User: Which surface of the target, an ester cyclase from Chloroflexota, does this antibody Fv cover?

Target sequence: MSESMTRFMTDLLEAWNTHDVERVVTFYAPEYEGVDVAQASPQYGPQGIRQMVTWYWRAFPDLHFSGDEIIVDGNRVVLIWTAHGTHQGVLMKIPPTGRPVNVRGVSRLTMKGGKIANALYIWDVAGLLRAIGLLPELVA

Starting antibody: VH: QITLKESGPTLVKPTQTLTLTCTVSGFSLTRYEVHWIRQPPGKALEWLGVITDRGSTTYNAAFMSRLTITKDNSKNQVVLTMNNMDPVDTATYYCARESIEERAFAYWGQGTLVTVSS VL: DIQMTQSPSSLSASVGDRVTITCKASQDIEDFVAWYQQKPGKAPKLLIYDADDRATGVPDRFSGSGYGTDFTFTISSLQPEDIATYFCQQFFIIPFTFGQGTKLEIK

Model: Mainly the largely looped stretch from target Gln88 to Pro100, plus helical Arg58. Structures and binding effects here come from computation, not experiment. Numbering is sequential along each chain, and each trial modifies the incumbent, the best design so far.

User: Does light-chain Ile94 to Ser, in CDR-L3, reduce affinity?

Model: Yes, predicted affinity decreases. Isoleucine rests against target Gln88 and Pro96 and shares a backbone hydrogen bond with Gln88. With serine, the antibody cannot be placed reliably.

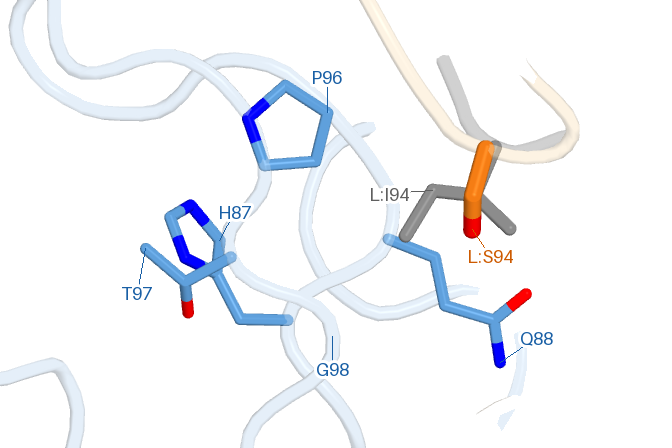
Light-chain Ile94 (gray) to Ser (orange), overlaid on the earlier pose, with target Gln88 and Pro96 (blue). Throughout, dashed lines are the polar contacts of just the one model drawn; the text counts only contacts that most of the models share.

User: Evaluate light-chain Ile94 to Asn.

Model: Predicted affinity decreases, again with an uncertain pose. Both small polar replacements suggest that this spot needs nonpolar bulk.

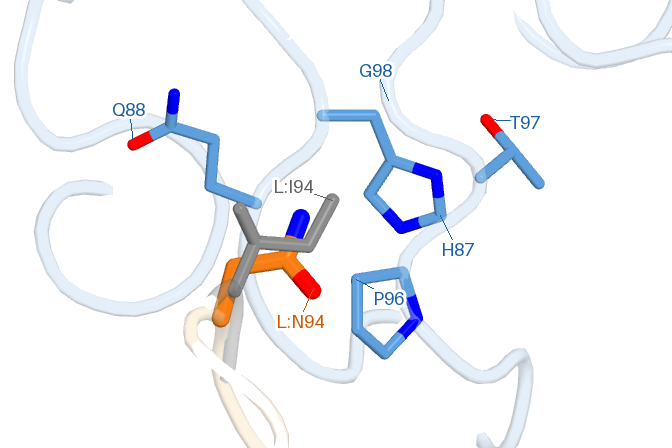
Light-chain Ile94 to Asn, near target Gln88 and Pro96.

User: Is heavy-chain Thr58 to Gln, in CDR-H2, worse than the incumbent?

Model: Yes, it is predicted to be worse. Threonine hydrogen-bonds to the backbone of target Gly98. Glutamine may be too long here, though no dependable pose confirms that.

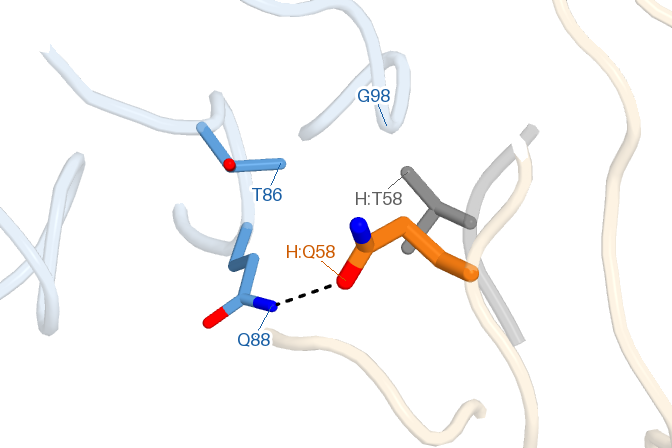
Heavy-chain Thr58 to Gln, near target Gln88 and Gly98.

User: I'm curious whether light-chain Phe96 to Tyr, in CDR-L3, holds the target more firmly.

Model: No, less firmly, as modelled. Phenylalanine lies against target Pro96. An added hydroxyl may suit that nonpolar contact poorly, but the variant's placement is uncertain.

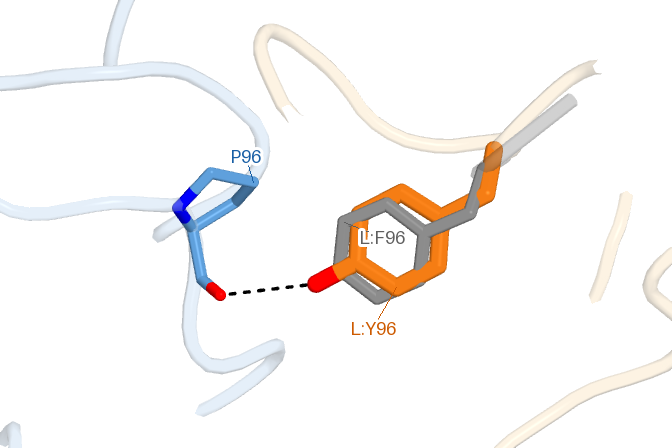
Light-chain Phe96 to Tyr, beside target Pro96.

User: Does light-chain Ile94 to Phe reduce affinity?

Model: No, predicted affinity rises greatly, making this the incumbent. Phenylalanine keeps isoleucine's contacts and also reaches target Thr97 and Gly98, so its broad ring probably covers the loop better. Heavy-chain Glu33 now presses against target Arg99 and heavy-chain Thr52 against target Gly98, while heavy-chain Thr58 loses its hydrogen bond.

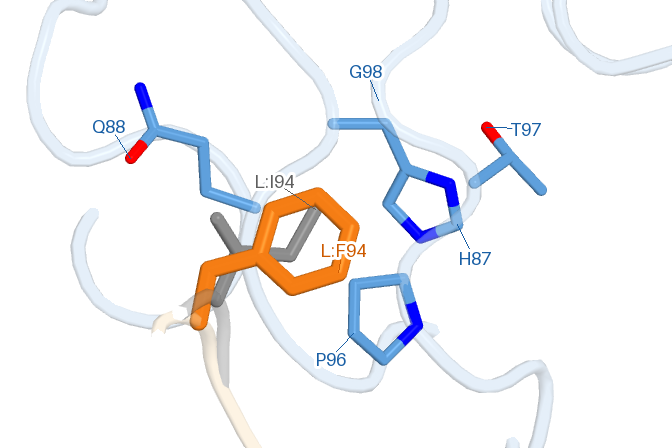
Light-chain Ile94 to Phe, with target Gln88, Pro96, Thr97 and Gly98.

User: Evaluate light-chain Phe91 to Ile together with light-chain Ile93 to Ser, both in CDR-L3.

Model: No discernible effect is predicted, so the incumbent stays. Phe91 leans on target Pro95 and Ile93 on target Gly89. Their smaller replacements only graze the loop, suggesting that these contacts contribute little.

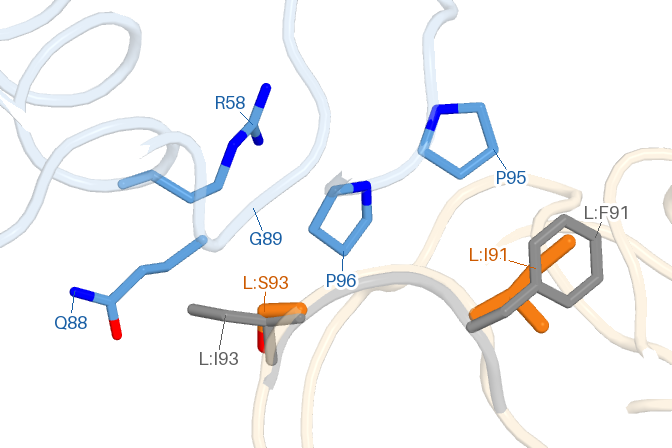
Light-chain Phe91 to Ile and Ile93 to Ser, near target Gly89 and Pro95.

User: Is light-chain Phe32 to Trp, in CDR-L1, worse than the incumbent?

Model: Yes, predicted binding is far worse. Phenylalanine nestles among target Val90, Lys93 and Pro95. Tryptophan yields no trustworthy pose, perhaps because its larger ring does not fit.

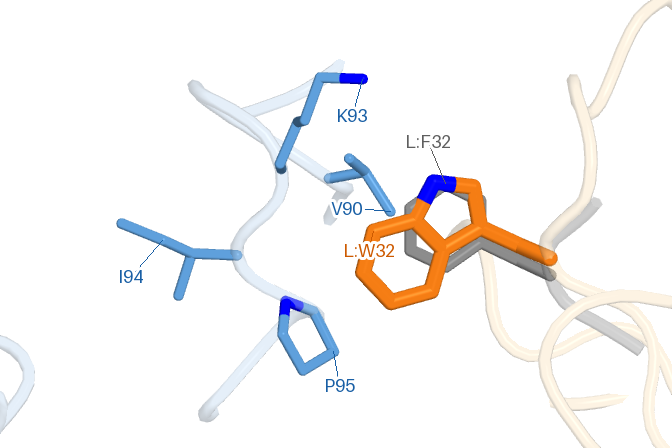
Light-chain Phe32 to Trp, with target Val90, Lys93 and Pro95.

User: I wonder whether heavy-chain Glu33 to Asp, in CDR-H1, binds more firmly.

Model: No, less firmly in the prediction. The shorter acid keeps the salt bridge to target Arg99 but stops packing against it, possibly paying to bury a charge for less return. Heavy-chain Thr52 also leaves target Gly98, while heavy-chain Thr58 regains its hydrogen bond there.

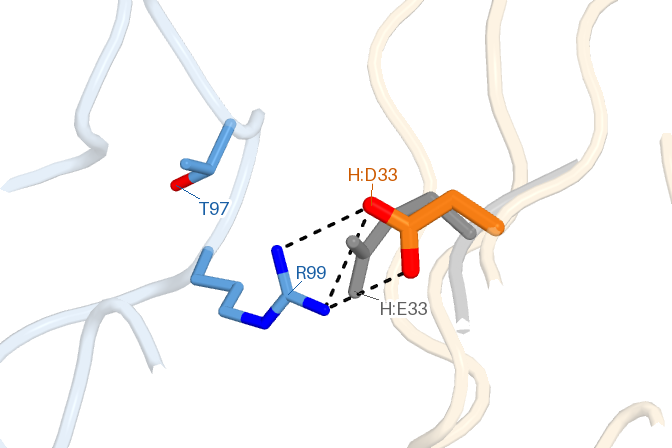
Heavy-chain Glu33 to Asp, near target Thr97 and Arg99.

User: Does heavy-chain Thr58 to Tyr reduce affinity?

Model: Yes, computed affinity decreases. Threonine only brushes target Thr86 and Gly98 in the incumbent, whereas tyrosine packs against and hydrogen-bonds to target Gln88. These added contacts do not explain the loss.

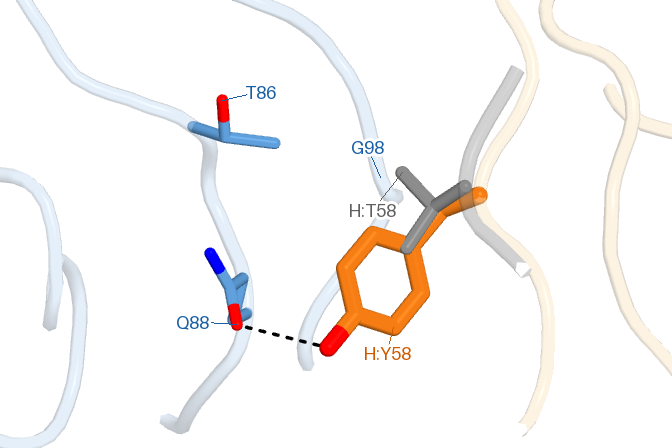
Heavy-chain Thr58 to Tyr, with target Thr86, Gln88 and Gly98.

User: Evaluate heavy-chain Glu98 to Phe, in CDR-H3, with light-chain Asp31 to Glu, in CDR-L1.

Model: Predicted affinity increases, and both mutations enter the incumbent. The old residues scarcely reach the target. Now phenylalanine offers target Pro95 a nonpolar face, and the longer light-chain acid forms a salt bridge with target Lys93, although heavy-chain Glu33 loses its packing against target Arg99. Neither mutation can be credited alone.

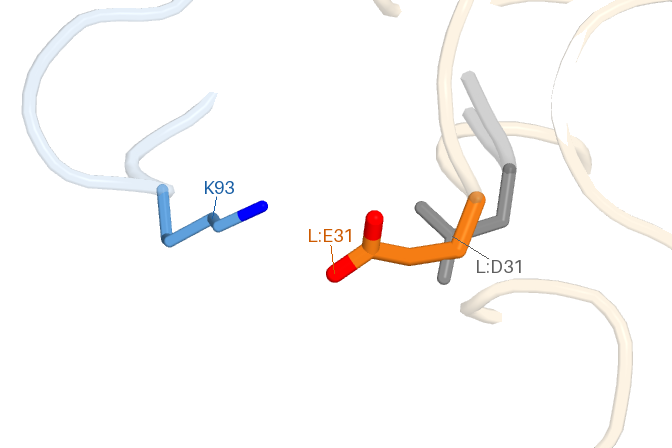
Light-chain Asp31 to Glu, beside target Lys93.

User: Is light-chain Ile93 to Ser, by itself, worse than the incumbent?

Model: No, it is predicted to be equivalent, and isoleucine stays. Serine trades packing against target Gly89 for glancing contacts, again suggesting that this side chain matters little.

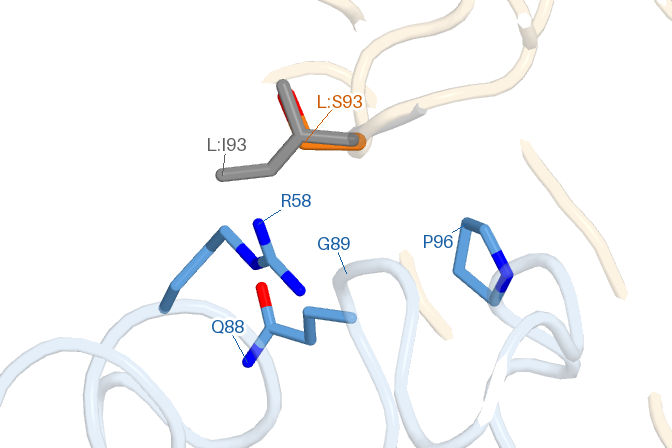
Light-chain Ile93 to Ser, near target Gln88 and Gly89.

User: I'm curious whether light-chain Ile93 to Gln plus light-chain Phe94 to Arg holds the target more firmly.

Model: No, the modelled hold is weaker. Glutamine keeps the contact with target Gly89 and hydrogen-bonds to target Arg58's backbone. Arginine retains the backbone bond but packs only against target Pro96. Heavy-chain Thr52 leaves target Gly98 and Arg99, heavy-chain Ile100 meets target Pro95, and heavy-chain Arg54 presses against the like-charged target Arg99. Lost ring packing and repulsion are plausible causes, but the mutations' effects cannot be separated.

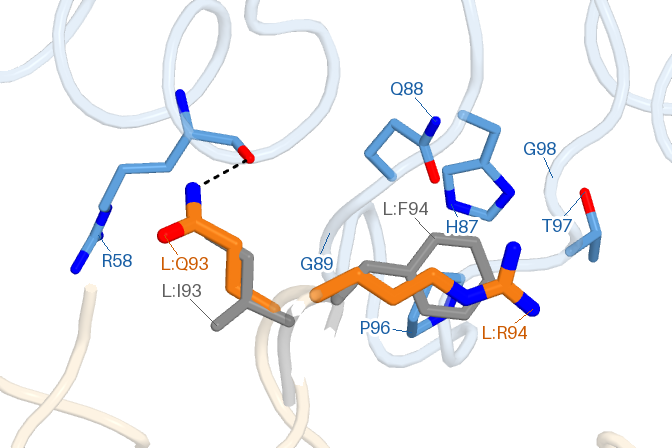
Light-chain Ile93 to Gln and Phe94 to Arg, with target Arg58, Gln88 and Pro96.

User: Does heavy-chain Arg31 to Glu, in CDR-H1, reduce affinity?

Model: No, predicted affinity seems steady, and the incumbent stands. Either residue only skims target Arg99, probably too lightly for the charge reversal to matter.

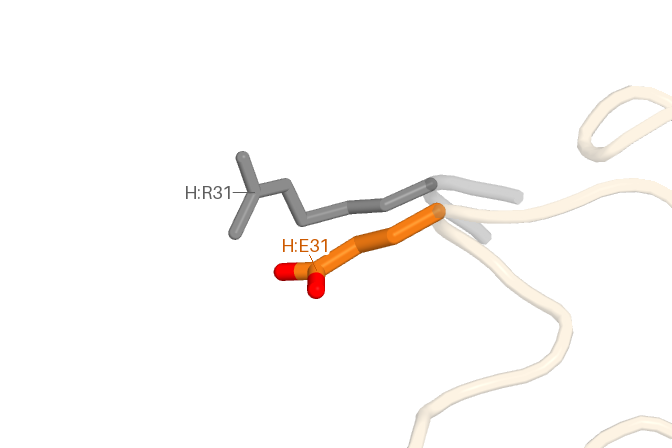
Heavy-chain Arg31 to Glu, with no target residue close enough to draw.

User: Evaluate heavy-chain Phe98 to Ile with light-chain Ile93 to Met.

Model: Computed affinity decreases. The ring's contact with target Pro95 disappears, and its replacement finds no lasting partner. Methionine only grazes target Gly89 and its surroundings. Since that light-chain position tolerates serine, the missing ring is a plausible cause, though unproven.

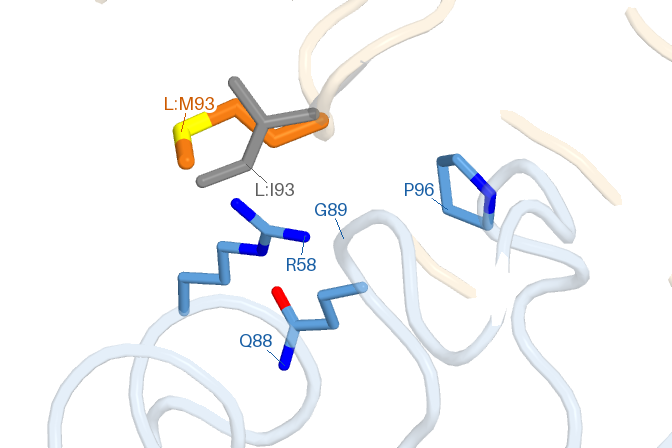
Light-chain Ile93 to Met, near target Arg58 and Gly89.

User: Is light-chain Phe32 to Val worse than the incumbent?

Model: Yes, it is predicted to be worse. Phenylalanine covers target Val90 and Lys93, while valine hardly reaches Val90. Target Lys93 also loses its salt bridge with light-chain Glu30 and its backbone hydrogen bond with heavy-chain Arg103. Together with the tryptophan result, this suggests a phenylalanine-sized space.

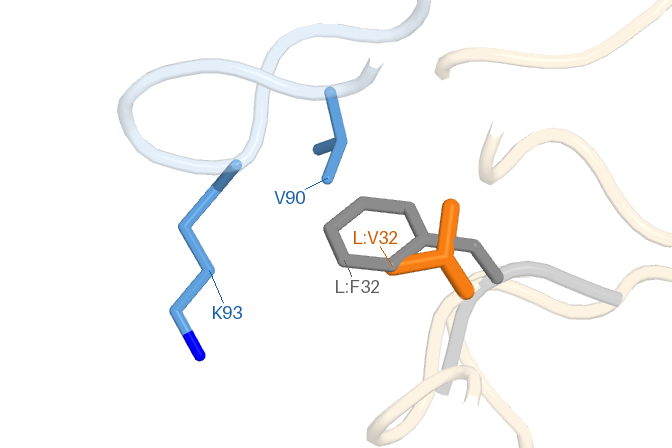
Light-chain Phe32 to Val, with target Val90 and Lys93.

User: I wonder whether heavy-chain Glu33 to Val binds more firmly.

Model: Yes, far more firmly in the prediction, and it becomes the incumbent. The salt bridge to target Arg99 goes, and valine merely brushes target Thr97 and Arg99, but heavy-chain Ile100 gains contact with target Ile94. The contacts explain this only partly. As both acids fare worse than valine, stripping water from a charge here may cost more than the salt bridge repays.

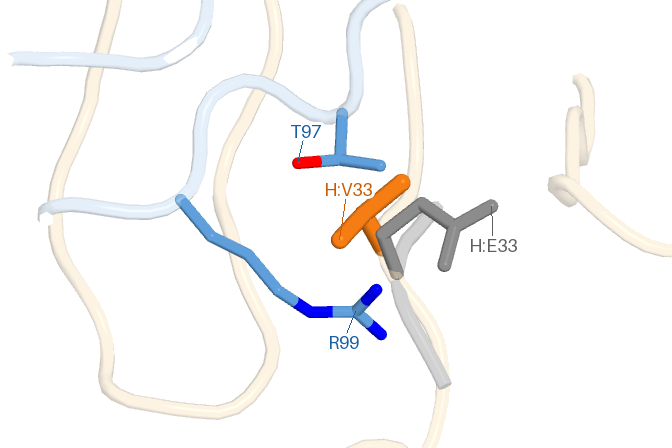
Heavy-chain Glu33 to Val, near target Thr97 and Arg99.

User: Does heavy-chain Arg54 to Lys, in CDR-H2, reduce affinity?

Model: No, computed affinity seems steady, so arginine stays. It only just reaches target Pro100, and lysine makes no consistent contact, so there is apparently little to lose.

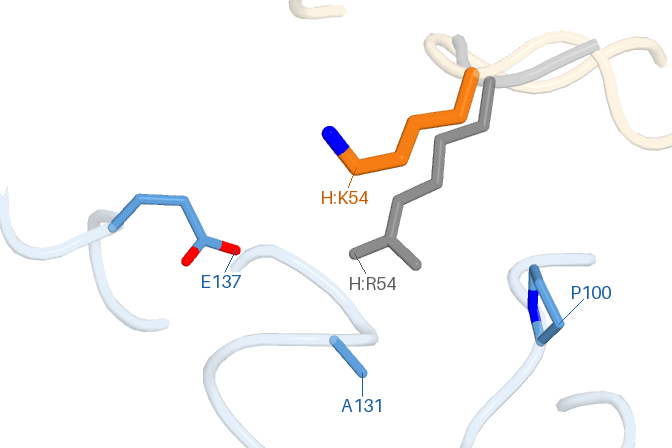
Heavy-chain Arg54 to Lys, with target Pro100, Ala131 and Glu137.

User: Which design ranks highest overall?

Model: The one carrying heavy-chain Glu33 to Val and Glu98 to Phe, with light-chain Asp31 to Glu and Ile94 to Phe. It is predicted to bind far better than the start, with a confidently modelled interface.

Its sequence: VH: QITLKESGPTLVKPTQTLTLTCTVSGFSLTRYVVHWIRQPPGKALEWLGVITDRGSTTYNAAFMSRLTITKDNSKNQVVLTMNNMDPVDTATYYCARFSIEERAFAYWGQGTLVTVSS VL: DIQMTQSPSSLSASVGDRVTITCKASQDIEEFVAWYQQKPGKAPKLLIYDADDRATGVPDRFSGSGYGTDFTFTISSLQPEDIATYFCQQFFIFPFTFGQGTKLEIK

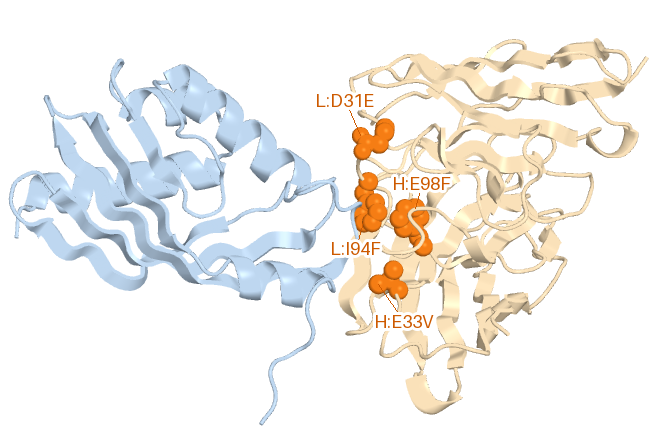
The final complex, with the target pale blue, the antibody pale orange and the changed side chains as orange spheres.

User: What does this target want from a binder?

Model: The predictions favor phenylalanine rings over its proline-containing loop: light-chain 94 and 96 on target Pro96, heavy-chain 98 on target Pro95, and light-chain 32 on target Val90 and Lys93. The backbones of light-chain 92 and 94 hydrogen-bond to that loop, and heavy-chain Ile100 adds nonpolar cover.

Around this core, acids meet the target's positive charges: light-chain Glu30 and Glu31 pair with target Lys93, and heavy-chain Asp53 with target Arg99. Heavy-chain 33, however, does best with small, nonpolar valine. Heavy-chain 31 and 54 and light-chain 91 and 93 tolerate some change.

The predictions disfavor small polar residues at light-chain 94, a larger or smaller side chain at light-chain 32, tyrosine at light-chain 96, longer side chains at heavy-chain 58, and an acid at heavy-chain 33, even one that forms a salt bridge.